# Nanobody substitutions against a YopX protein domain-containing protein

Target, YopX protein domain-containing protein: MEFKIWDNANKIMYHNAELIDDDKWNFGRLHHNIHCTTCVTVGKVDKNNNNIFTFDMLEIDGLMFYVDEIIDGVANIRGLNANIVESLANFDSKDIKIIGSYLELE

Starting nanobody, numbered sequentially along the chain: QVQLVESGGGLVRPGGSLRLSCAASGSISGIVSIGWYRQAPGKQRELVARITSDGRIAYADSVKGRFTISRDNAKNAVYLQMNSLKPEDTAVYYCNALVKGDRLSEYWGQGTQVTVSS

This is the structural model for those sequences.
């Protein structure tokens, strides 16, 4: 399973975090770090065939969303600056564009 | 850095029209999406309209058919044509841009007041 880890203290996104294999700086230590947030694939791709992760920022039909945590195998998306919650399953991959990460939003 | 400056707000009678402008300046090549939000007294800020860099448009249901968002790439400006204005459209209107560089950044204008009243 592919993971990303956002390190908020250092402002670094570690891609393919499952492959980090340093005794001092490995997946387990990053995942359990209080300044880090682990992003997991949601089992769906965007229009460019890129895996969608939790906390990704998505554009769908002109609206901006971010992916919430997975609950019971369901990925919800929340509107950016809006009180909207939808199930990601309701949208076709061809209509979804990954535009970045909500965790990196400055 | 991106700076957003709104203009075109004012007082108008019900049924009237206004055109809001949002001029974007600075490092504007990375704009992913730009649009308008509004906030009336005592209410939450809400989306009005957005346009993406590749031309996809979204409107709030309450303004569909009455408001039109457009973009002038030569002037780096976004416009909101507001027709058939109603008292419930009274709010401060804010321009908002989402910009992608190394990271995503969000920018807000200072707002322009729109008042629809007899």

All structures and binding effects described here were predicted, not measured.

## Round 1: I57A/S105A

In the nanobody, I57 (CDR2) grazed target D61, and S105 (CDR3) grazed target L105 and E106. When it came to I57A/S105A, predicted binding got worse, and the starting design remained the parent. The variant could not be placed reliably, and such faint original contacts do not explain why.

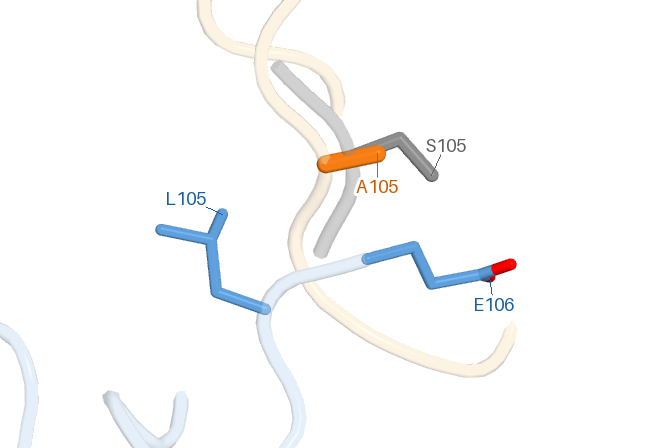
S105A on the parent's pose near target L105 and E106, with the old side chain gray, the new one orange and target residues blue. Only one of the repeated predictions is pictured each time, with dashes for its possible hydrogen bonds; the text follows the consensus of the predictions, so the two can differ.

## Round 2: A58K/E106F

A58 (CDR2) rested against target loop residue G62 and neighboring L63, while the nanobody's E106 (CDR3) hydrogen-bonded to target N81. Next to the parent, A58K/E106F was predicted to bind far worse and was dropped. Its pose was uncertain. Lysine may have crowded the loop, and phenylalanine cannot make that hydrogen bond.

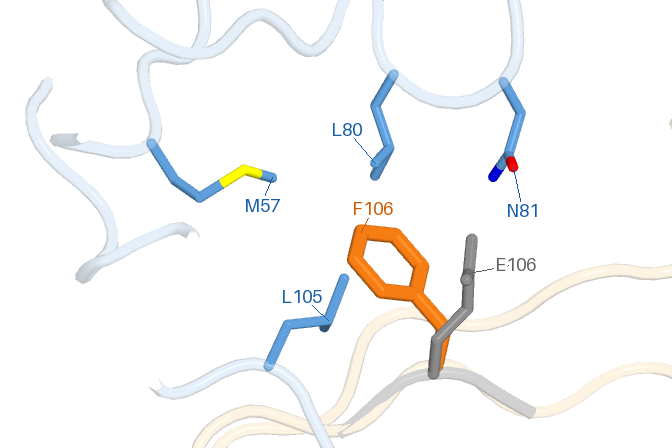
E106F on the parent's pose, with target M57, L80, N81 and L105.

## Round 3: A58G/K100L

A58 lay against target G62 and L63, and K100 (CDR3) brushed target I99. The prediction marked A58G/K100L as strongly affinity-reducing, so the parent stood. No dependable complex emerged. Losing a methyl group or a positive charge could have mattered, but the two were not separated.

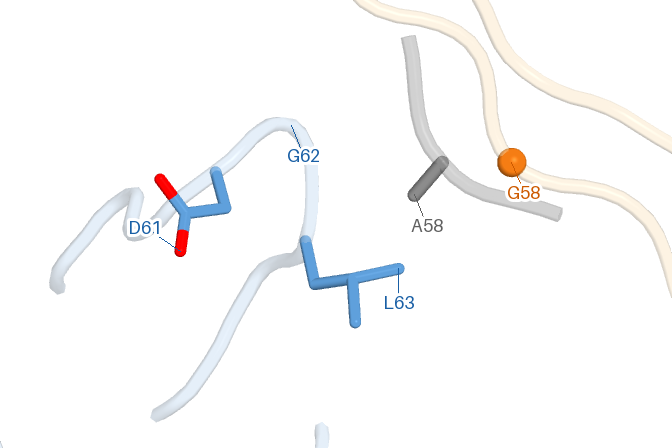
A58G with target D61, G62 and L63.

## Round 4: R103L/E106A

R103 (CDR3) formed a salt bridge with target E106 and a hydrogen bond to the target E104 backbone, though it sat near the like-charged target K11. The nanobody's E106 bonded to target N81. Judged against the parent, the modelled hold of R103L/E106A was far looser, and it was discarded. With no trustworthy pose, a plausible reason is that neither nonpolar replacement could supply those polar bonds.

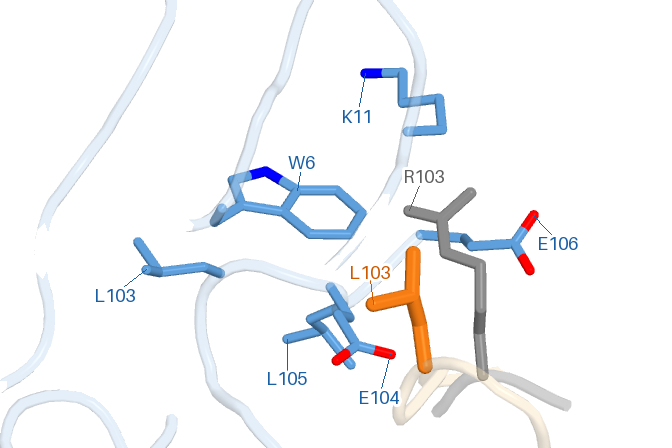
R103L on the parent's pose, with target K11, E104, E106 and nearby residues.

## Round 5: D54E/I57A/S105A

D54 (CDR2) only just reached target K97, while I57 skimmed target D61 and S105 skimmed target L105 and E106. With D54E/I57A/S105A, predicted binding got far worse, and the parent was kept. The placement was unreliable, and the original contacts offer no clear explanation.

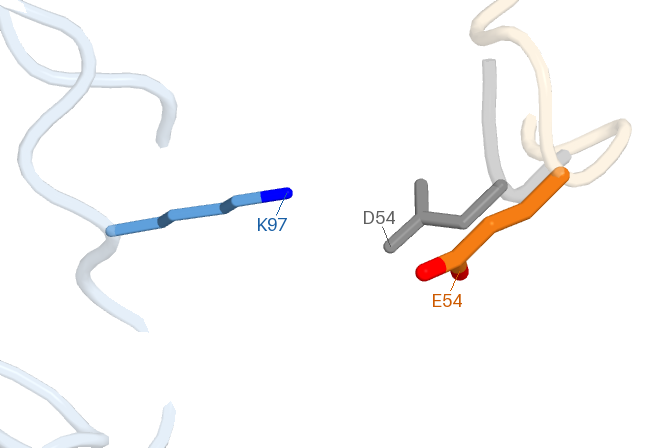
D54E on the parent's pose, with target K97.

## Round 6: L104K/S105L

L104 (CDR3) nestled among target M57, I99, G100 and L105, with a backbone hydrogen bond to target E106. S105 made only glancing contact beside it. Next to the parent, L104K/S105L was expected to bind far worse and was set aside. Its position was unresolved. Putting a charge into this largely hydrophobic patch was probably costly, although S105L may have contributed.

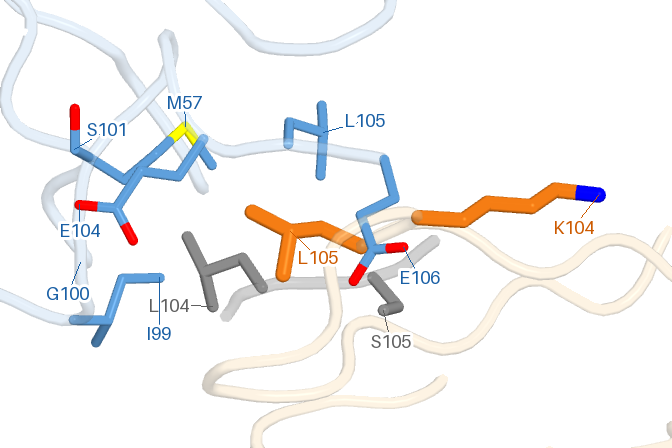
L104K/S105L on the parent's pose, with target M57, I99, L105 and nearby residues.

## Round 7: L98W/R103K/L104T

In CDR3, L98 leaned on target M64, R103 paired with target E106, and L104 filled the patch around target M57 and L105. L98W/R103K/L104T was predicted to be strongly affinity-reducing and was not kept. No convincing pose was found. Tryptophan may have been too bulky and threonine too short, while lysine kept the charge but not arginine's bonding geometry.

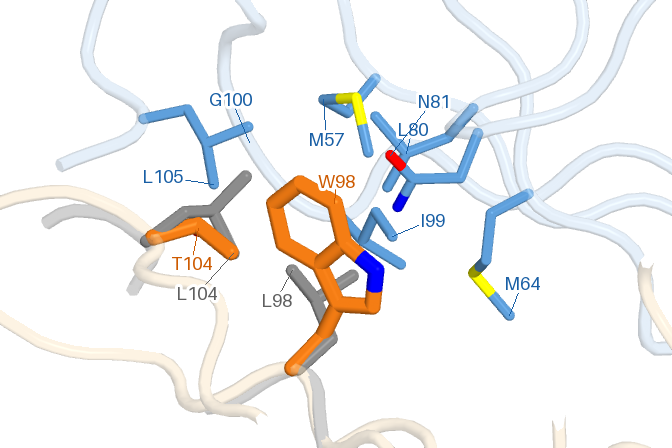
L104T/L98W on the parent's pose, with target M57, M64, L80, L105 and nearby residues.

## Round 8: L98F/L104N

L98 and L104 made nonpolar contacts centered on target M64 and M57, respectively. Judged against the parent, the computed grip of L98F/L104N was far looser, leaving the parent in place. The complex was poorly defined. Polar asparagine seems a poor match for the hydrophobic patch, and a rigid ring may not fit where L98 did.

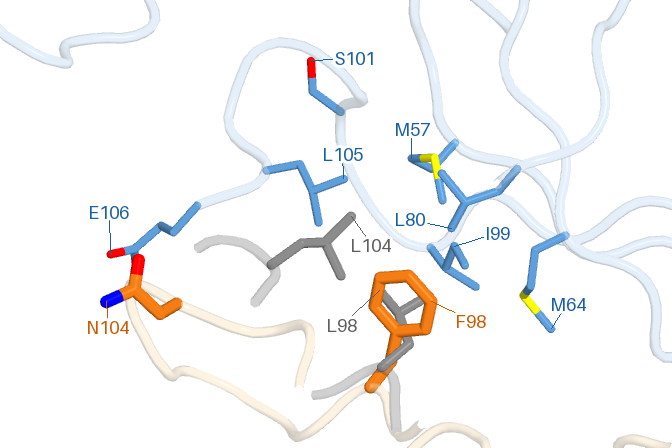
L98F/L104N on the parent's pose, with target M57, M64, L80, L105 and nearby residues.

## Round 9: S53D/I57A

S53 (CDR2) had no lasting target contact, and I57 grazed target D61. For S53D/I57A, predicted binding got better, and this variant became the parent. D53 made no lasting contact either, and A57 still grazed D61, but the nanobody's R50 now lay against target M64. An indirect adjustment of CDR2 is possible. I57A had also appeared in two losing combinations, so its own contribution was unclear.

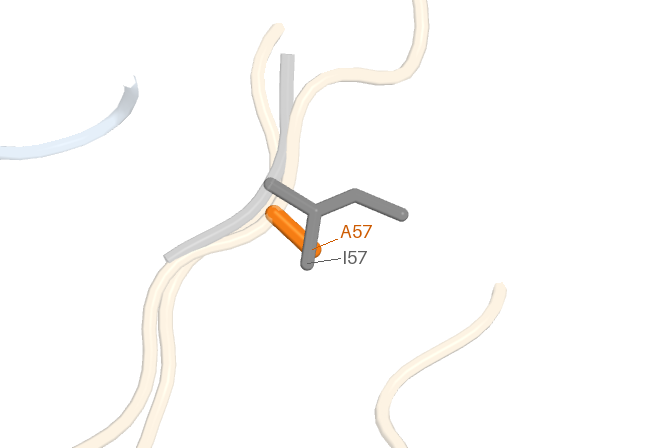
I57A, with no target residue close enough to be drawn.

## Round 10: R50E/R56Y/L104G

In CDR2, R50 met target M64 and R56 formed a salt bridge with target E59. L104 sat against target M57 and L105. Next to the new parent, R50E/R56Y/L104G was predicted to bind far worse and was dropped. It lacked a credible pose. Tyrosine cannot form the salt bridge, glycine removes the leucine's packing, and R50E reverses a charge, so several causes were plausible.

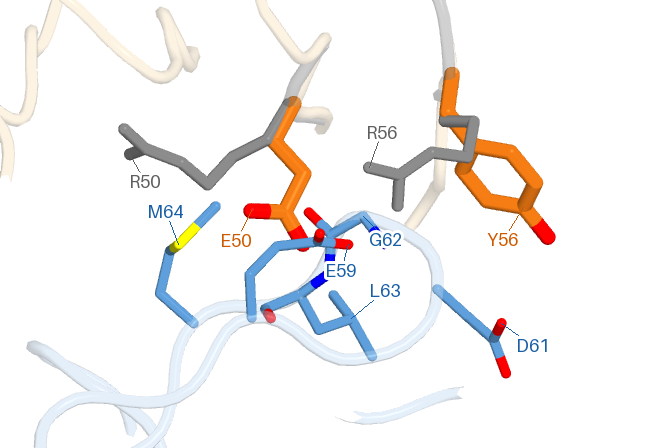
R56Y/R50E on the parent's pose, with target E59, M64 and nearby residues.

## Round 11: L98D/L104I/S105T

L98 touched target M64 and L80, L104 touched target M57 and L105, and S105 hydrogen-bonded to target E106. The prediction classed L98D/L104I/S105T as strongly affinity-reducing, and the parent stayed. The binding geometry was uncertain. Aspartate probably suited its nonpolar neighbors poorly, and two β-branched side chains may have distorted CDR3.

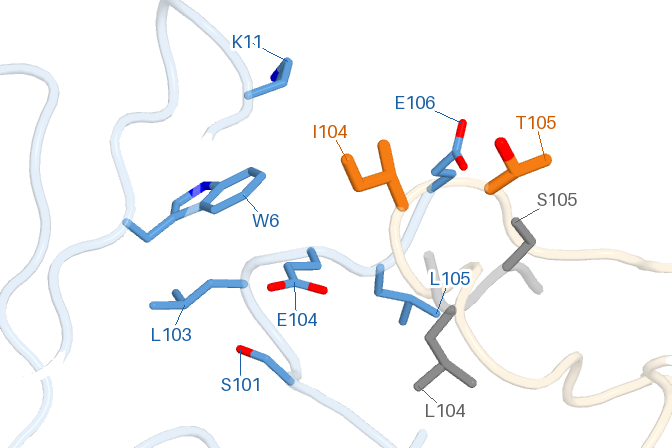
L104I/S105T on the parent's pose, with target E104, L105, E106 and nearby residues.

## Round 12: A58G/S105A

A58 pressed against target G62 and L63, and S105 still hydrogen-bonded to target E106. Judged against the parent, the modelled hold of A58G/S105A was far firmer, and both substitutions were carried forward.

G58 lightly touched target D61, G62 and L63, while A105 only brushed target L105. Framework L47 gained contact with target L63, and K100 bonded to the target I99 backbone. R103 came to rest against target K11, losing its packing with target E106 and its bond to the target E104 backbone. Smaller side chains may have let the nanobody settle differently. Both substitutions had featured in earlier losses, suggesting that context mattered.

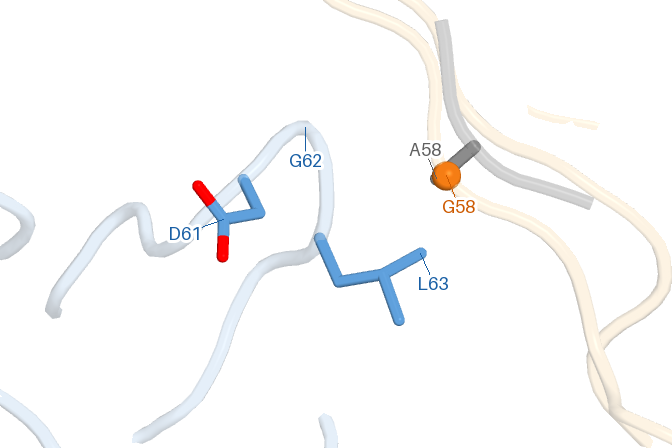
A58G with target D61, G62 and L63.

## Round 13: G30S/D54E/V99T

In this parent, G30 (CDR1), D54 and V99 (CDR3) had no persistent target contacts. When it came to G30S/D54E/V99T, predicted binding got better, making it the next parent.

E54 formed a salt bridge with target K97, plausibly through glutamate's extra reach, while S30 and T99 still made no stable contact. K100 traded its bond to target I99 for a salt bridge with target E104, which L104 now also touched. These pairings may explain the gain, but D54E was never isolated and had been part of the round 5 loss.

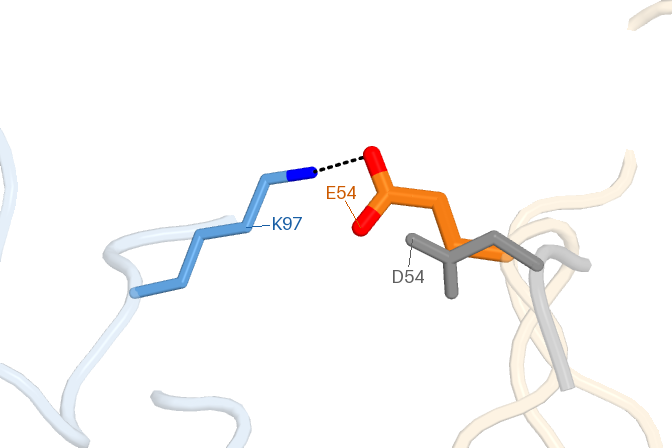
D54E with target K97.

## Round 14: I51P/A57Y

I51 (CDR2) skimmed target G62, and A57 skimmed target D61 and G62. Next to the parent, I51P/A57Y was expected to bind far worse and was discarded. No reliable pose resulted. Proline could have disrupted the backbone entering CDR2, and tyrosine may have been too large beside the target loop.

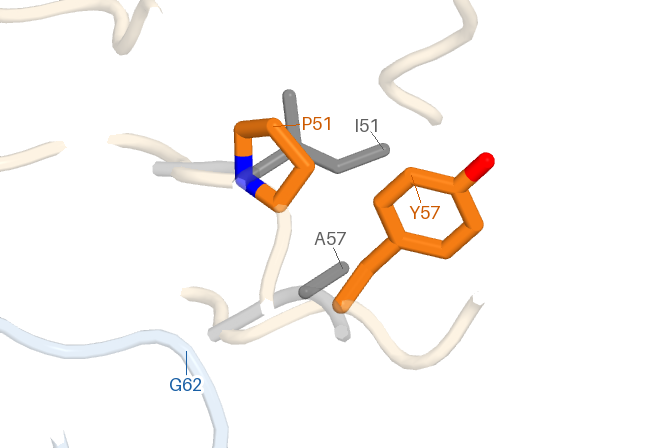
A57Y/I51P with target G62.

## Round 15: I51L/G58Y/R103D

I51 and G58 lightly touched the target loop around G62, while R103 lay against target K11 and E104. I51L/G58Y/R103D was predicted to be strongly affinity-reducing and was not kept. Its placement was doubtful. Tyrosine, like lysine earlier, may have overfilled position 58, and aspartate brought a negative charge toward target E104.

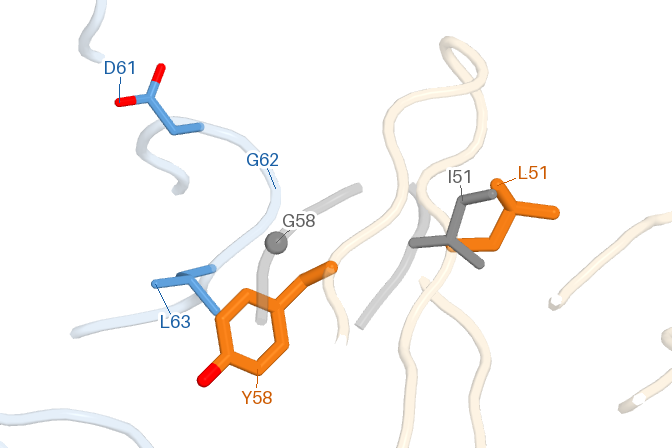
G58Y/I51L with target D61, G62 and L63.

## Round 16: R56K/L98Y/E106V

R56 paired with target E59, despite nearby target K47 and K97. L98 touched target M64 and L80, and the nanobody's E106 lay along target L80 and L105 while bonding to N81. Judged against the parent, the computed hold of R56K/L98Y/E106V was far looser, so the parent remained. The pose was not dependable. Valine cannot keep the N81 bond, tyrosine may have crowded position 98, and lysine may have paired less well with E59.

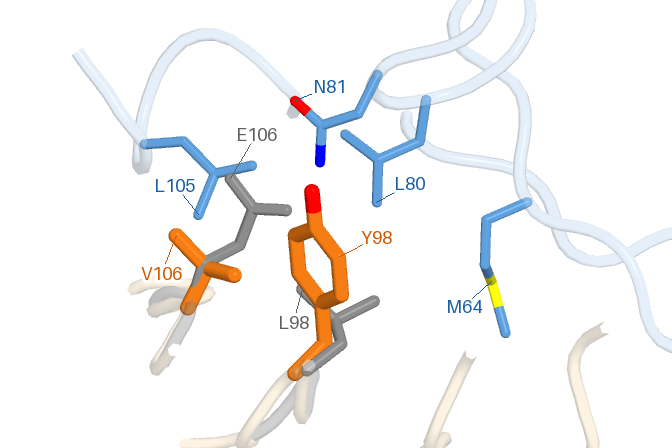
L98Y/E106V on the parent's pose, with target M64, L80, N81 and L105.

## What this target wants from a binder

The best design came from round 13 and carried G30S/S53D/D54E/I57A/A58G/V99T/S105A. It had a confidently modelled interface and was predicted to bind far better than the start.

Final nanobody: QVQLVESGGGLVRPGGSLRLSCAASGSISSIVSIGWYRQAPGKQRELVARITDEGRAGYADSVKGRFTISRDNAKNAVYLQMNSLKPEDTAVYYCNALTKGDRLAEYWGQGTQVTVSS

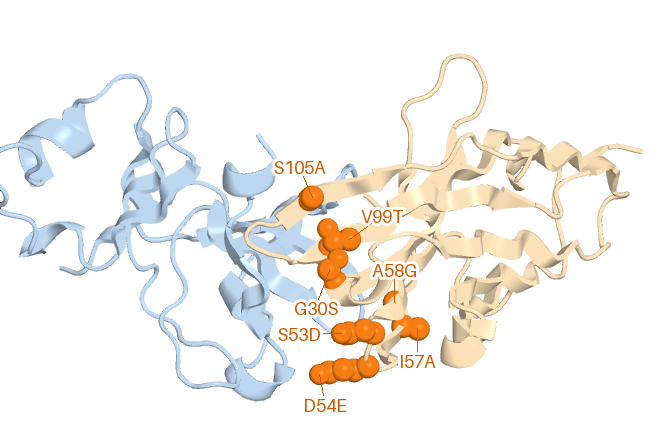
The final complex, with the target pale blue, the nanobody pale orange and side chains that differ from the start as orange spheres.

The predictions favor leucine at nanobody position 98, against target M64 and L80, and at 104, against target M57 and L105. Around these, they favor E54 paired with target K97, R56 with target E59, K100 with target E104, and R103 alongside target K11 and E104. Target N81 is met by the nanobody's hydrogen-bonding E106 and framework Y37 and W108. L47, R50 and T52 cover the target stretch from E59 to M64.

Small residues at nanobody positions 57, 58 and 105 were favored, though only in some combinations. The predictions argue against bulk beside the target's G62 loop, aromatic or charged residues at 98, any of the replacements tried at 104, and nonpolar residues at 106. Every round changed several positions, so these preferences are inferences from combinations.